# Designing a minibinder against holo-[acyl-carrier-protein] synthase

The target is holo-[acyl-carrier-protein] synthase from Bartonella henselae, the enzyme that attaches a phosphopantetheine arm to acyl carrier protein. The binding site consists mainly of beta strands from both ends of its chain.

Target sequence: MIVGLGSDLTDIRRIERMLARYGDRFVQRIFTDIERNRSESLQKKSSSYAKRFAAKEACAKALGTGIACGINWKDMGVINLPSGKPIMKLTNRAQMQLQKLLPSHHDAIIHLSMTDDFPWAQAFIIIEAFPRG

Starting 93-residue binder: DDEKEDEIVLEARKLFDKIMEVIKRILRSNKSGKKGTYFSFKDKDLYRELEKLFKKFKKLFKANKGSKHKKIKKTMFEMAELVFRRFRKYAKQ

Computed backbone of the complex, before any changes:
Amino acid sequence: MIVGLGSDLTDIRRIERMLARYGDRFVQRIFTDIERNRSESLQKKSSSYAKRFAAKEACAKALGTGIACGINWKDMGVINLPSGKPIMKLTNRAQMQLQKLLPSHHDAIIHLSMTDDFPWAQAFIIIEAFPRG
Amino acid sequence: DDEKEDEIVLEARKLFDKIMEVIKRILRSNKSGKKGTYFSFKDKDLYRELEKLFKKFKKLFKANKGSKHKKIKKTMFEMAELVFRRFRKYAKQ
Repeated sequence: MIVGLGSDLTDIRRIERMLARYGDRFVQRIFTDIERNRSESLQKKSSSYAKRFAAKEACAKALGTGIACGINWKDMGVINLPSGKPIMKLTNRAQMQLQKLLPSHHDAIIHLSMTDDFPWAQAFIIIEAFPRG
Repeated sequence: DDEKEDEIVLEARKLFDKIMEVIKRILRSNKSGKKGTYFSFKDKDLYRELEKLFKKFKKLFKANKGSKHKKIKKTMFEMAELVFRRFRKYAKQ
């Protein structure tokens, strides 16, 4: 059963401007080390950062709080499986908020979709609850 | 031109966000019932609003199918359709 939904559309040019103005301060405030290492390894690094920014915004919306209400940027992290498939990992306050959405004796699956088509970066998050066992 | 194409994407996004907000209201309404499976007459107004918004979004998508940023708009539409079908199914339970 779907218990949370979120999406975000980010202008890659905004991310380019933030990178140009603030550099590592912007990156270290928003992105995990895994996200930084992945994005810096890519030719279109601004698009990679923008997609991950959009994914975190979408995730915060799906959790029902948004970023401003106590979910830290780094408590949500996009990681890539060996196949290259991106997934959303939650820690700390983001993970605690996820547990509040779940019925008793349910586990969650977080579905992530990320897309870019300059100047747009787009992400979707669907949180589904499944009975445990 | 590029500015007009950006406006189409932003218009689609605004309508998609309205759809998402109605869905969140539906989720809140059904959580007041036990096990999240309850459906009431009040939810019928929300489902009518959802259906109206989805039809409007479908029209916008079809009208702009040949324009730039096809993947962004198509992905928005596919997500809206998936979620609408899921909530329509929940309403029948």

The binder meets the site chiefly through helices 1 and 3. All structures and outcomes here come from computation, not from experiment. Each trial makes one or two substitutions in the parent sequence, meaning the best binder design so far.

## Trial 1: F to V at position 16

Q: Is the V16 variant predicted to be a stronger binder than the parent sequence?

A: No, weaker. In helix 1, the binder's F16 spans target S7 and F124. Valine keeps only F124, probably because it lacks the ring's reach.

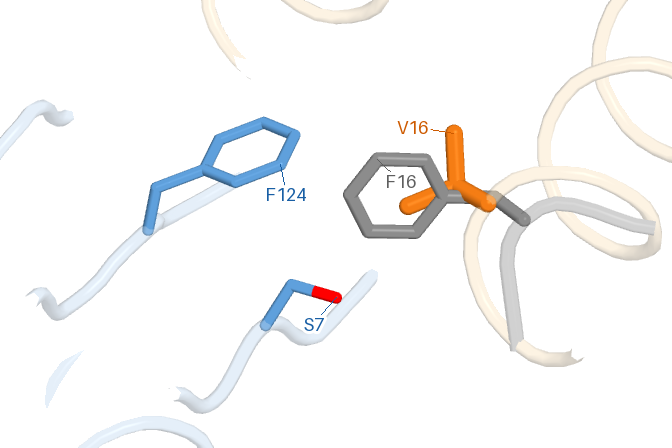
F to V at position 16, with the old side chain gray, the new one orange and target S7 and F124 blue. The close-ups each come from a single predicted structure, whose polar contacts are dashed; the description keeps to bonds found in a majority of the models.

## Trial 2: M to R at position 20 and I to E at position 72

Q: Does the modelled R20/E72 variant bind more tightly than the parent sequence?

A: No, far less tightly. Binder M20 in helix 1 rests on target L5, while I72 in helix 3 nestles among target T115, D117, W120 and Q122. The variant cannot be placed reliably, so its contacts are unknown. Burying charges at these hydrophobic positions is a plausible cost.

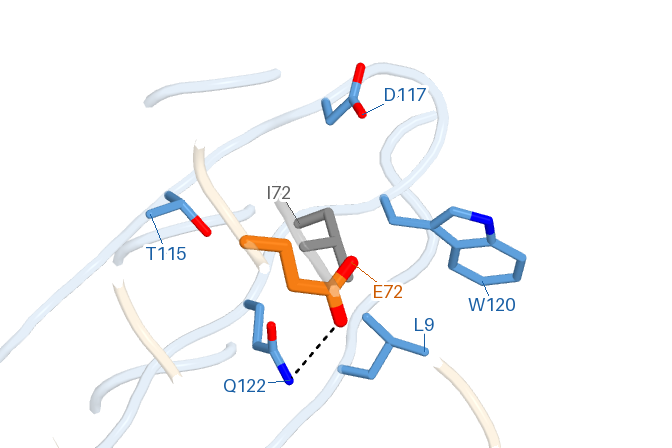
I to E at position 72, with target T115, D117, W120 and Q122.

## Trial 3: V to L at position 83

Q: Would the binder be expected to bind better or worse with L83?

A: Better, and the substitution is carried forward. In helix 3, valine only grazes target L5, whereas leucine lightly touches target I2, L5 and I126. The longer side chain may fill this hydrophobic patch more fully. Binder T75 also trades contact with target F124 for a hydrogen bond to Q122.

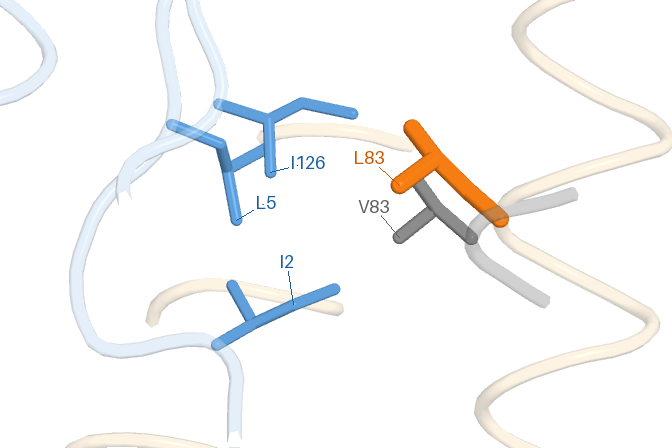
V to L at position 83, with target I2, L5 and I126.

## Trial 4: F to L at position 87 and Y to W at position 90

Q: Is the L87/W90 variant predicted to hold the target more tightly than the parent sequence?

A: No; binding is weaker. Near the end of helix 3, binder F87 brushes target I2 and binder Y90 hydrogen-bonds to its backbone. Neither replacement keeps a lasting contact. Losing the tyrosine hydroxyl may matter, but the two effects cannot be separated.

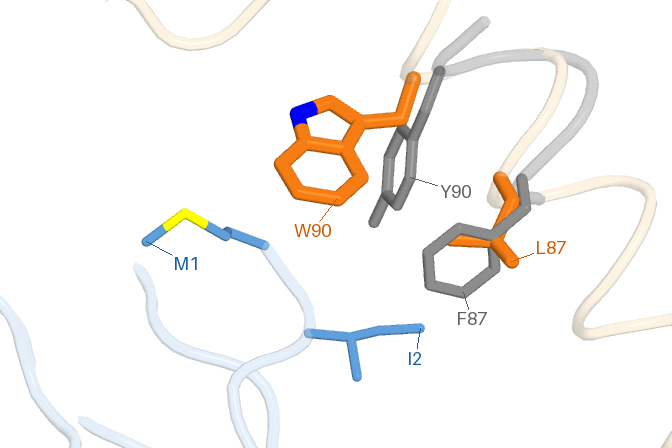
F to L at position 87 and Y to W at position 90, with target M1 and I2.

## Trial 5: L to R at position 27 and M to D at position 79

Q: Is the R27/D79 variant worth pursuing for predicted binding?

A: Not for binding; it's about the same. In helix 1, L27 lies against target I2, while arginine hydrogen-bonds to that residue's backbone and touches target V3. In helix 3, M79 covers target F124 and I126, while aspartate keeps F124 and hydrogen-bonds to target S113. Hydrogen bonds to target Q122 disappear, perhaps offsetting the gains.

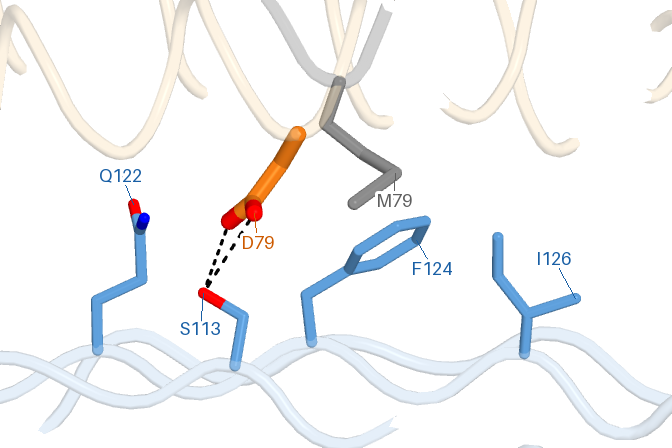
M to D at position 79, with target S113, Q122, F124 and I126.

## Trial 6: I to V at position 72 and M to F at position 79

Q: What's the computed binding outcome of V72 with F79?

A: A reduction. Valine stays against target D117 and W120 and adds a backbone hydrogen bond to D117, but loses isoleucine's packing against T115 and Q122. Phenylalanine meets target F124 and I126, as methionine does. A looser fit at binder position 72 is one possible cause.

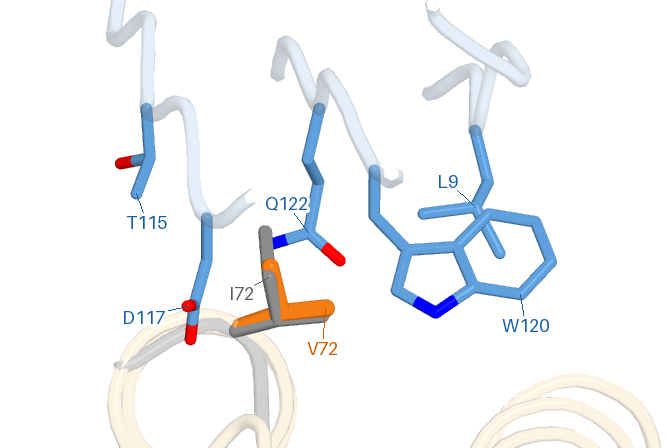
I to V at position 72, with target T115, D117, W120 and Q122.

## Trial 7: F to K at position 77

Q: Is the K77 variant a stronger predicted binder than the parent sequence?

A: No, weaker. Neither residue at this helix 3 position touches the target consistently, so direct contacts do not explain the result. Phenylalanine may support the binder's own fold.

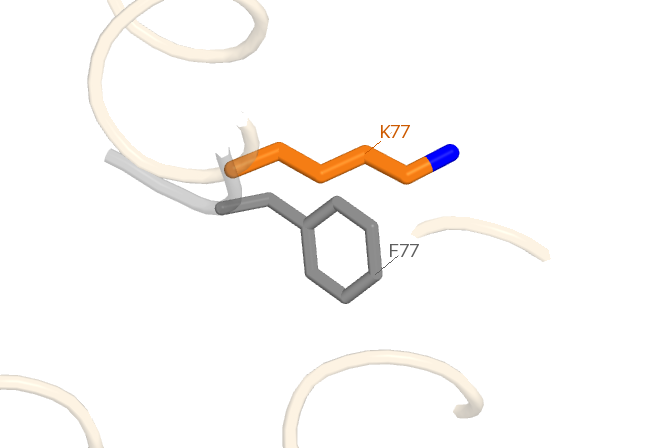
F to K at position 77, with no target residue close enough to draw.

## Trial 8: F to V at position 39 and T to V at position 75

Q: Is the V39/V75 variant expected to bind more tightly than the parent sequence?

A: No, less tightly. The binder's loop residue F39 reaches target M1, a contact valine drops. At position 75 in helix 3, valine lacks threonine's hydroxyl and exchanges the hydrogen bond to target Q122 for contact with F124. Either loss could contribute.

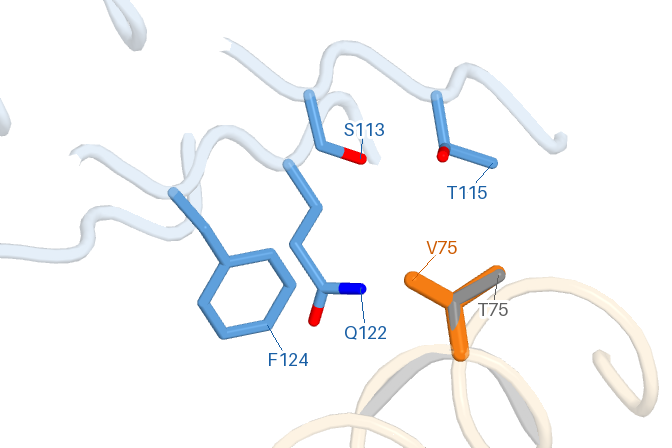
T to V at position 75, with target S113, T115, Q122 and F124.

## Trial 9: R to H at position 13

Q: Would the modelled binder bind better or worse with H13?

A: Worse, apparently. Binder R13 in helix 1 lies along target S7, D8 and L9, hydrogen-bonding to the side chain and backbone of S7. Histidine keeps only D8 and L9. In this setting, losing S7 seems to outweigh any relief from removing a positive charge near target K61.

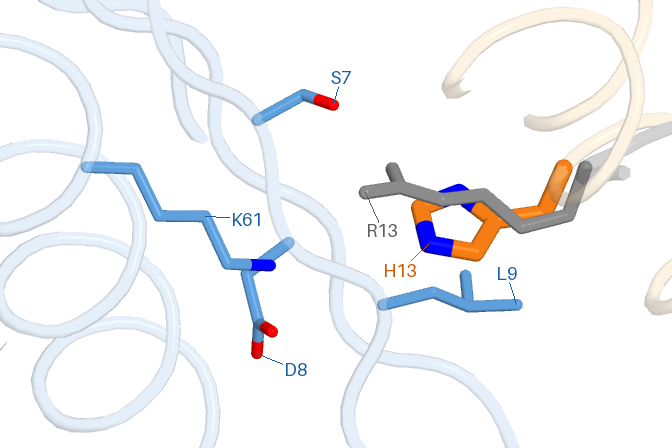
R to H at position 13, with target S7, D8, L9 and K61.

## Trial 10: D to F at position 2

Q: Against this target, is the F2 variant computed to bind more tightly than the parent sequence?

A: No, binding is essentially unchanged. At the start of helix 1, neither aspartate nor phenylalanine engages the target, so the added ring probably has nothing to grip.

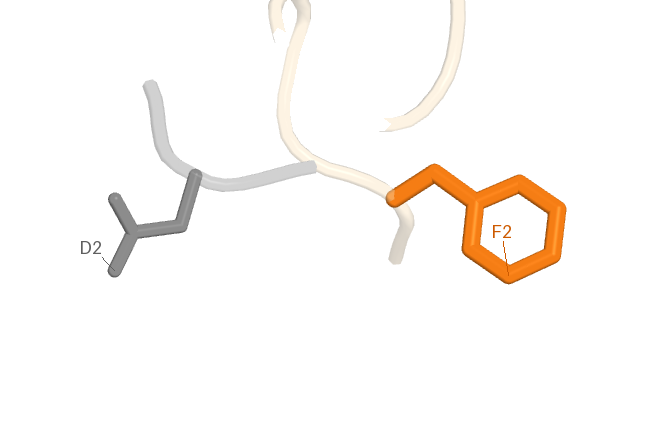
D to F at position 2, with the old binder overlaid on the new pose and no target residue in range.

## Trial 11: K to V at position 24 and H to M at position 69

Q: Is the V24/M69 variant worth pursuing for binding?

A: No, it is predicted to bind far worse. Binder K24 in helix 1 skims target L5 and K61, and the binder's loop residue H69 leans on target W120. Both replacements lose these contacts. Ring-to-ring contact with W120 may be valuable, though neither substitution is tested alone.

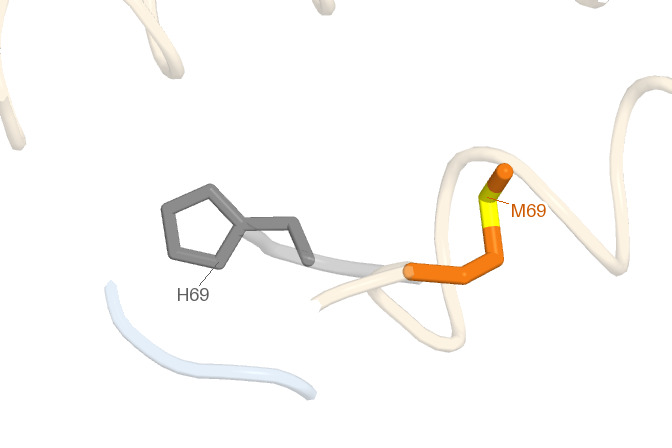
H to M at position 69, with the old binder overlaid on the new pose and no target residue in range.

## Trial 12: R to S at position 13

Q: What's the predicted binding outcome of S13?

A: A reduction. Of arginine's partners, target S7, D8 and L9, serine retains only L9, and it is probably too short to cover this stretch of strand. Binder D17 picks up a hydrogen bond to target S7, but those to target Q122 are lost.

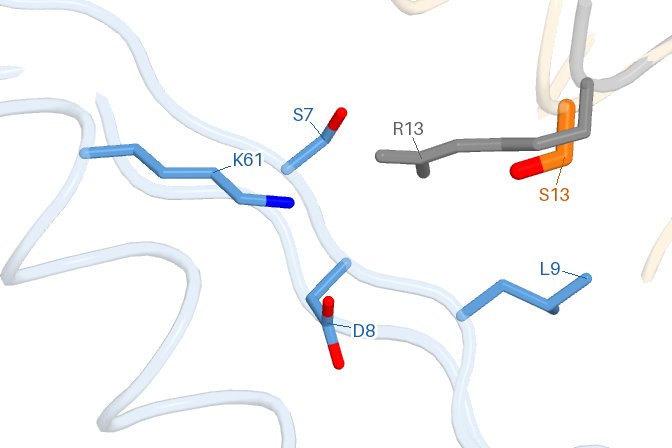
R to S at position 13, with target S7, D8, L9 and K61.

## Trial 13: L to A at position 10 and F to L at position 16

Q: Is the A10/L16 variant expected to be a stronger binder than the parent sequence?

A: No, much weaker. In helix 1, alanine gives up L10's contact with target W120, while L16 still meets target F124, as F16 does. Both substitutions shrink hydrophobic side chains, which may leave the interface underfilled.

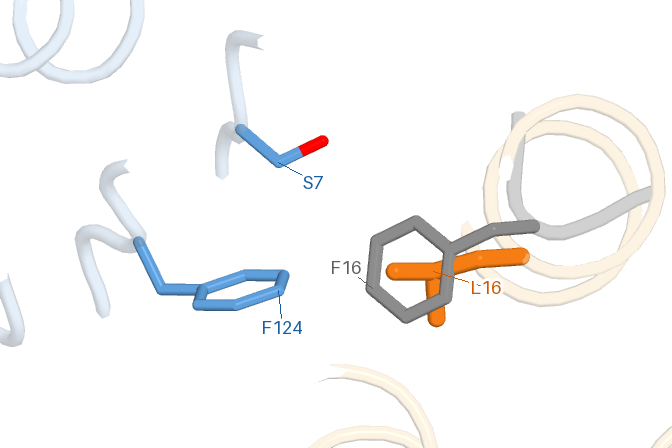
F to L at position 16, with target S7 and F124.

## Trial 14: D to P at position 17

Q: Does the modelled P17 variant bind more tightly than the parent sequence?

A: No, far less tightly. Aspartate has only a glancing contact with target S7 to lose, but the effects spread: binder R13 loses its hydrogen bonds to S7, and binder D6 leaves target W120. Proline lacks a backbone amide hydrogen and probably distorts helix 1.

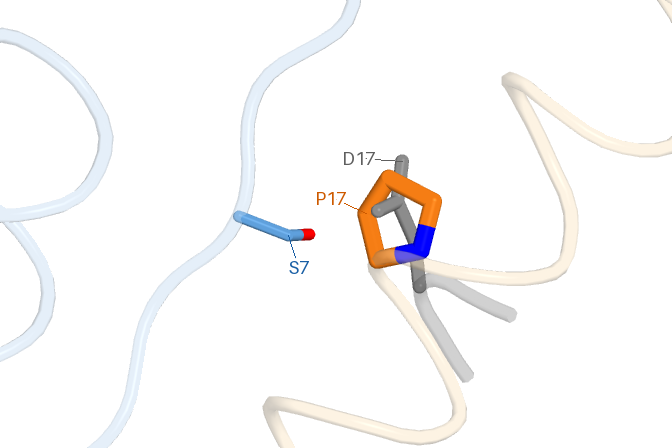
D to P at position 17, with target S7.

## Trial 15: M to V at position 79 and L to F at position 82

Q: Would predicted binding be better or worse with V79 and F82?

A: Neither, it should be similar. Valine keeps methionine's contact with target F124 but loses I126. One turn along helix 3, phenylalanine settles against I126, which leucine only brushes. The larger residue may compensate for the smaller.

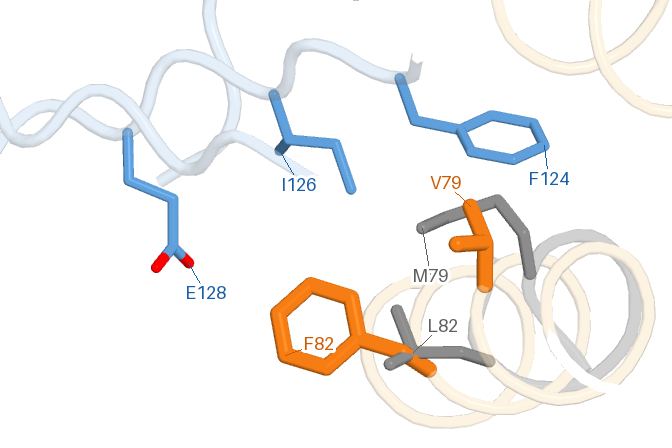
M to V at position 79 and L to F at position 82, with target F124, I126 and E128.

## Trial 16: T to N at position 75

Q: Is the N75 variant predicted to hold the target more tightly than the parent sequence?

A: No; binding is weaker. Threonine hydrogen-bonds to target Q122, whereas asparagine bonds to target S113 and touches T115. Meanwhile, binder L10 leaves target W120 and binder R13 loses its bonds to target S7, suggesting a shift that unsettles helix 1.

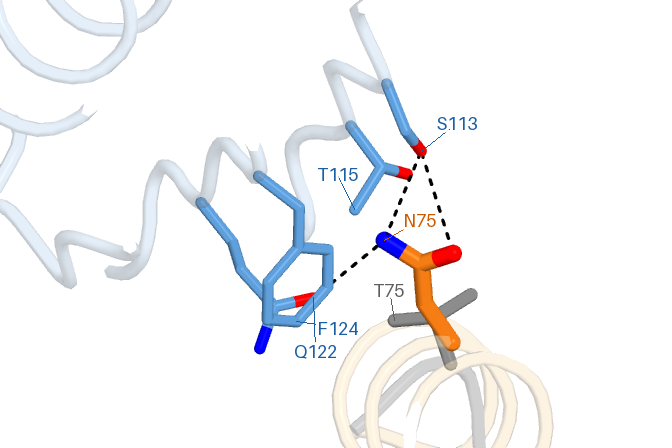
T to N at position 75, with target S113, T115, Q122 and F124.

## Trial 17: I to N at position 72 and M to F at position 76

Q: Is the N72/F76 variant worth pursuing for binding?

A: No, its computed binding is far worse. In helix 3, I72 fits among target T115, D117, W120 and Q122, and M76 meets target F124. No dependable arrangement emerges for the variant. Polarity at position 72 or crowding at 76 could be responsible.

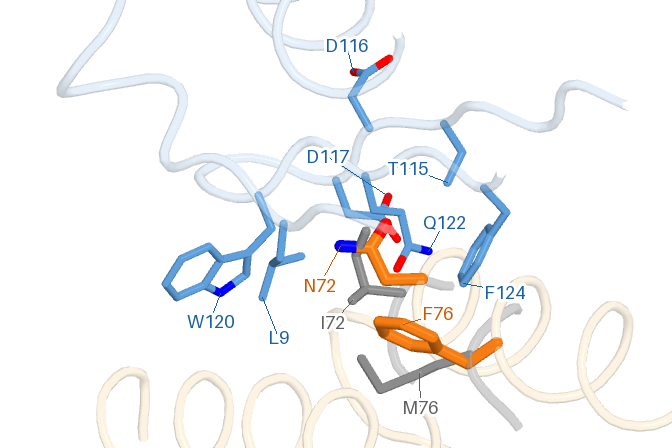
I to N at position 72 and M to F at position 76, with target T115, D117, W120, Q122 and F124.

## Trial 18: K to Y at position 24

Q: What's the modelled binding outcome of Y24?

A: A reduction. Lysine makes only slight contact with target L5 and K61, while tyrosine presses against L5 and hydrogen-bonds to its backbone. These added contacts do not explain the decline.

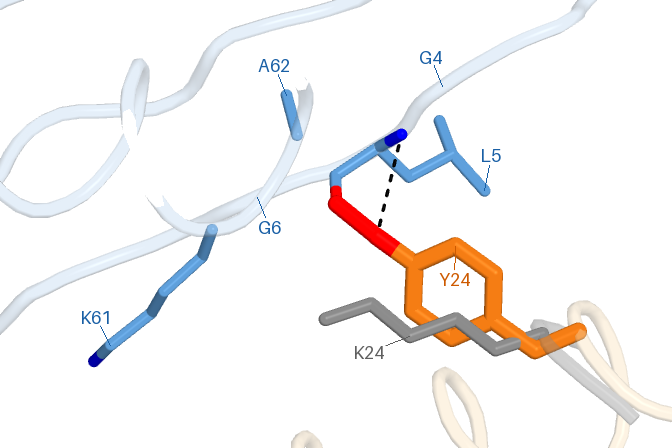
K to Y at position 24, with target G4, L5, G6, K61 and A62.

## Trial 19: R to H at position 13 and M to D at position 79

Q: Is the H13/D79 variant predicted to be a stronger binder than the parent sequence?

A: Yes, stronger, and both substitutions are kept. Histidine touches target S7, D8 and L9 without arginine's hydrogen bonds or its like charge near target K61, and binder D17 now bonds to S7. Aspartate keeps methionine's contact with target F124 and trades I126 for a hydrogen bond to S113.

H13 alone fares worse in trial 9, so D79 makes the difference in that background. Since D79 with R27 brings no gain in trial 5, its benefit may depend on the accompanying substitution.

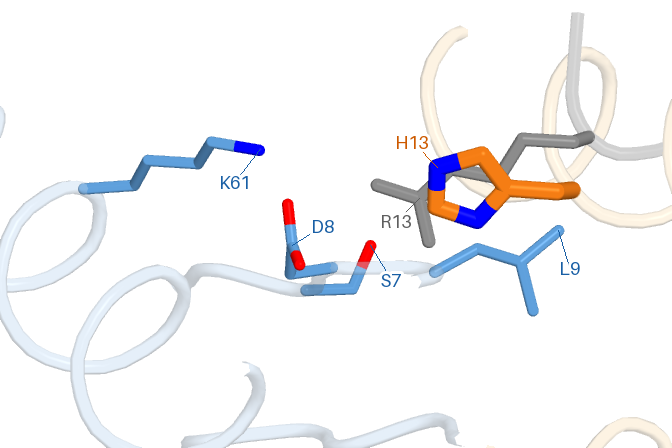
R to H at position 13, with target S7, D8, L9 and K61.

## The resulting design

The best design combines V to L at position 83, R to H at position 13 and M to D at position 79. It is predicted to bind far better than the starting design, and its interface is modelled with confidence.

Final sequence: DDEKEDEIVLEAHKLFDKIMEVIKRILRSNKSGKKGTYFSFKDKDLYRELEKLFKKFKKLFKANKGSKHKKIKKTMFEDAELLFRRFRKYAKQ

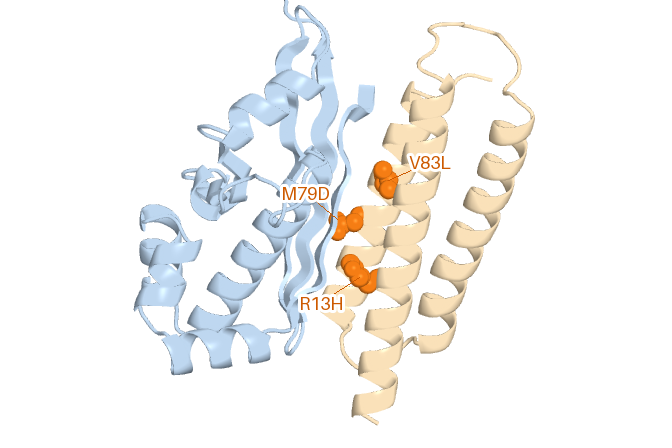
The whole final complex, with the target pale blue, the binder pale orange and side chains that differ from the start as orange spheres.

## What this target wants from a binder

The predictions favor a well-filled, largely hydrophobic face on helices 1 and 3. Binder L10, H69 and I72 gather around target W120, while binder F16, M20 and L83 cover the region around target L5 and F124. Leucine is preferred to valine at position 83, and phenylalanine to valine at 16. At the far end, binder R86 forms a salt bridge with target E128, and binder Y90 hydrogen-bonds to E128 while covering target M1 and I2.

They also favor polar residues facing the target's serines: binder D79 opposite S113, together with binder H13 and D17 beside S7. The support is for this combination, rather than for each residue separately.

The predictions argue against proline within helix 1, lysine at position 77, serine at 13, asparagine at 75 and tyrosine at 24. Paired substitutions suggest, less directly, avoiding polar or smaller residues at position 72 and preserving the other contacts with target W120. An extra hydrogen bond does not by itself ensure better predicted binding, so each should be weighed against what changes elsewhere in the interface.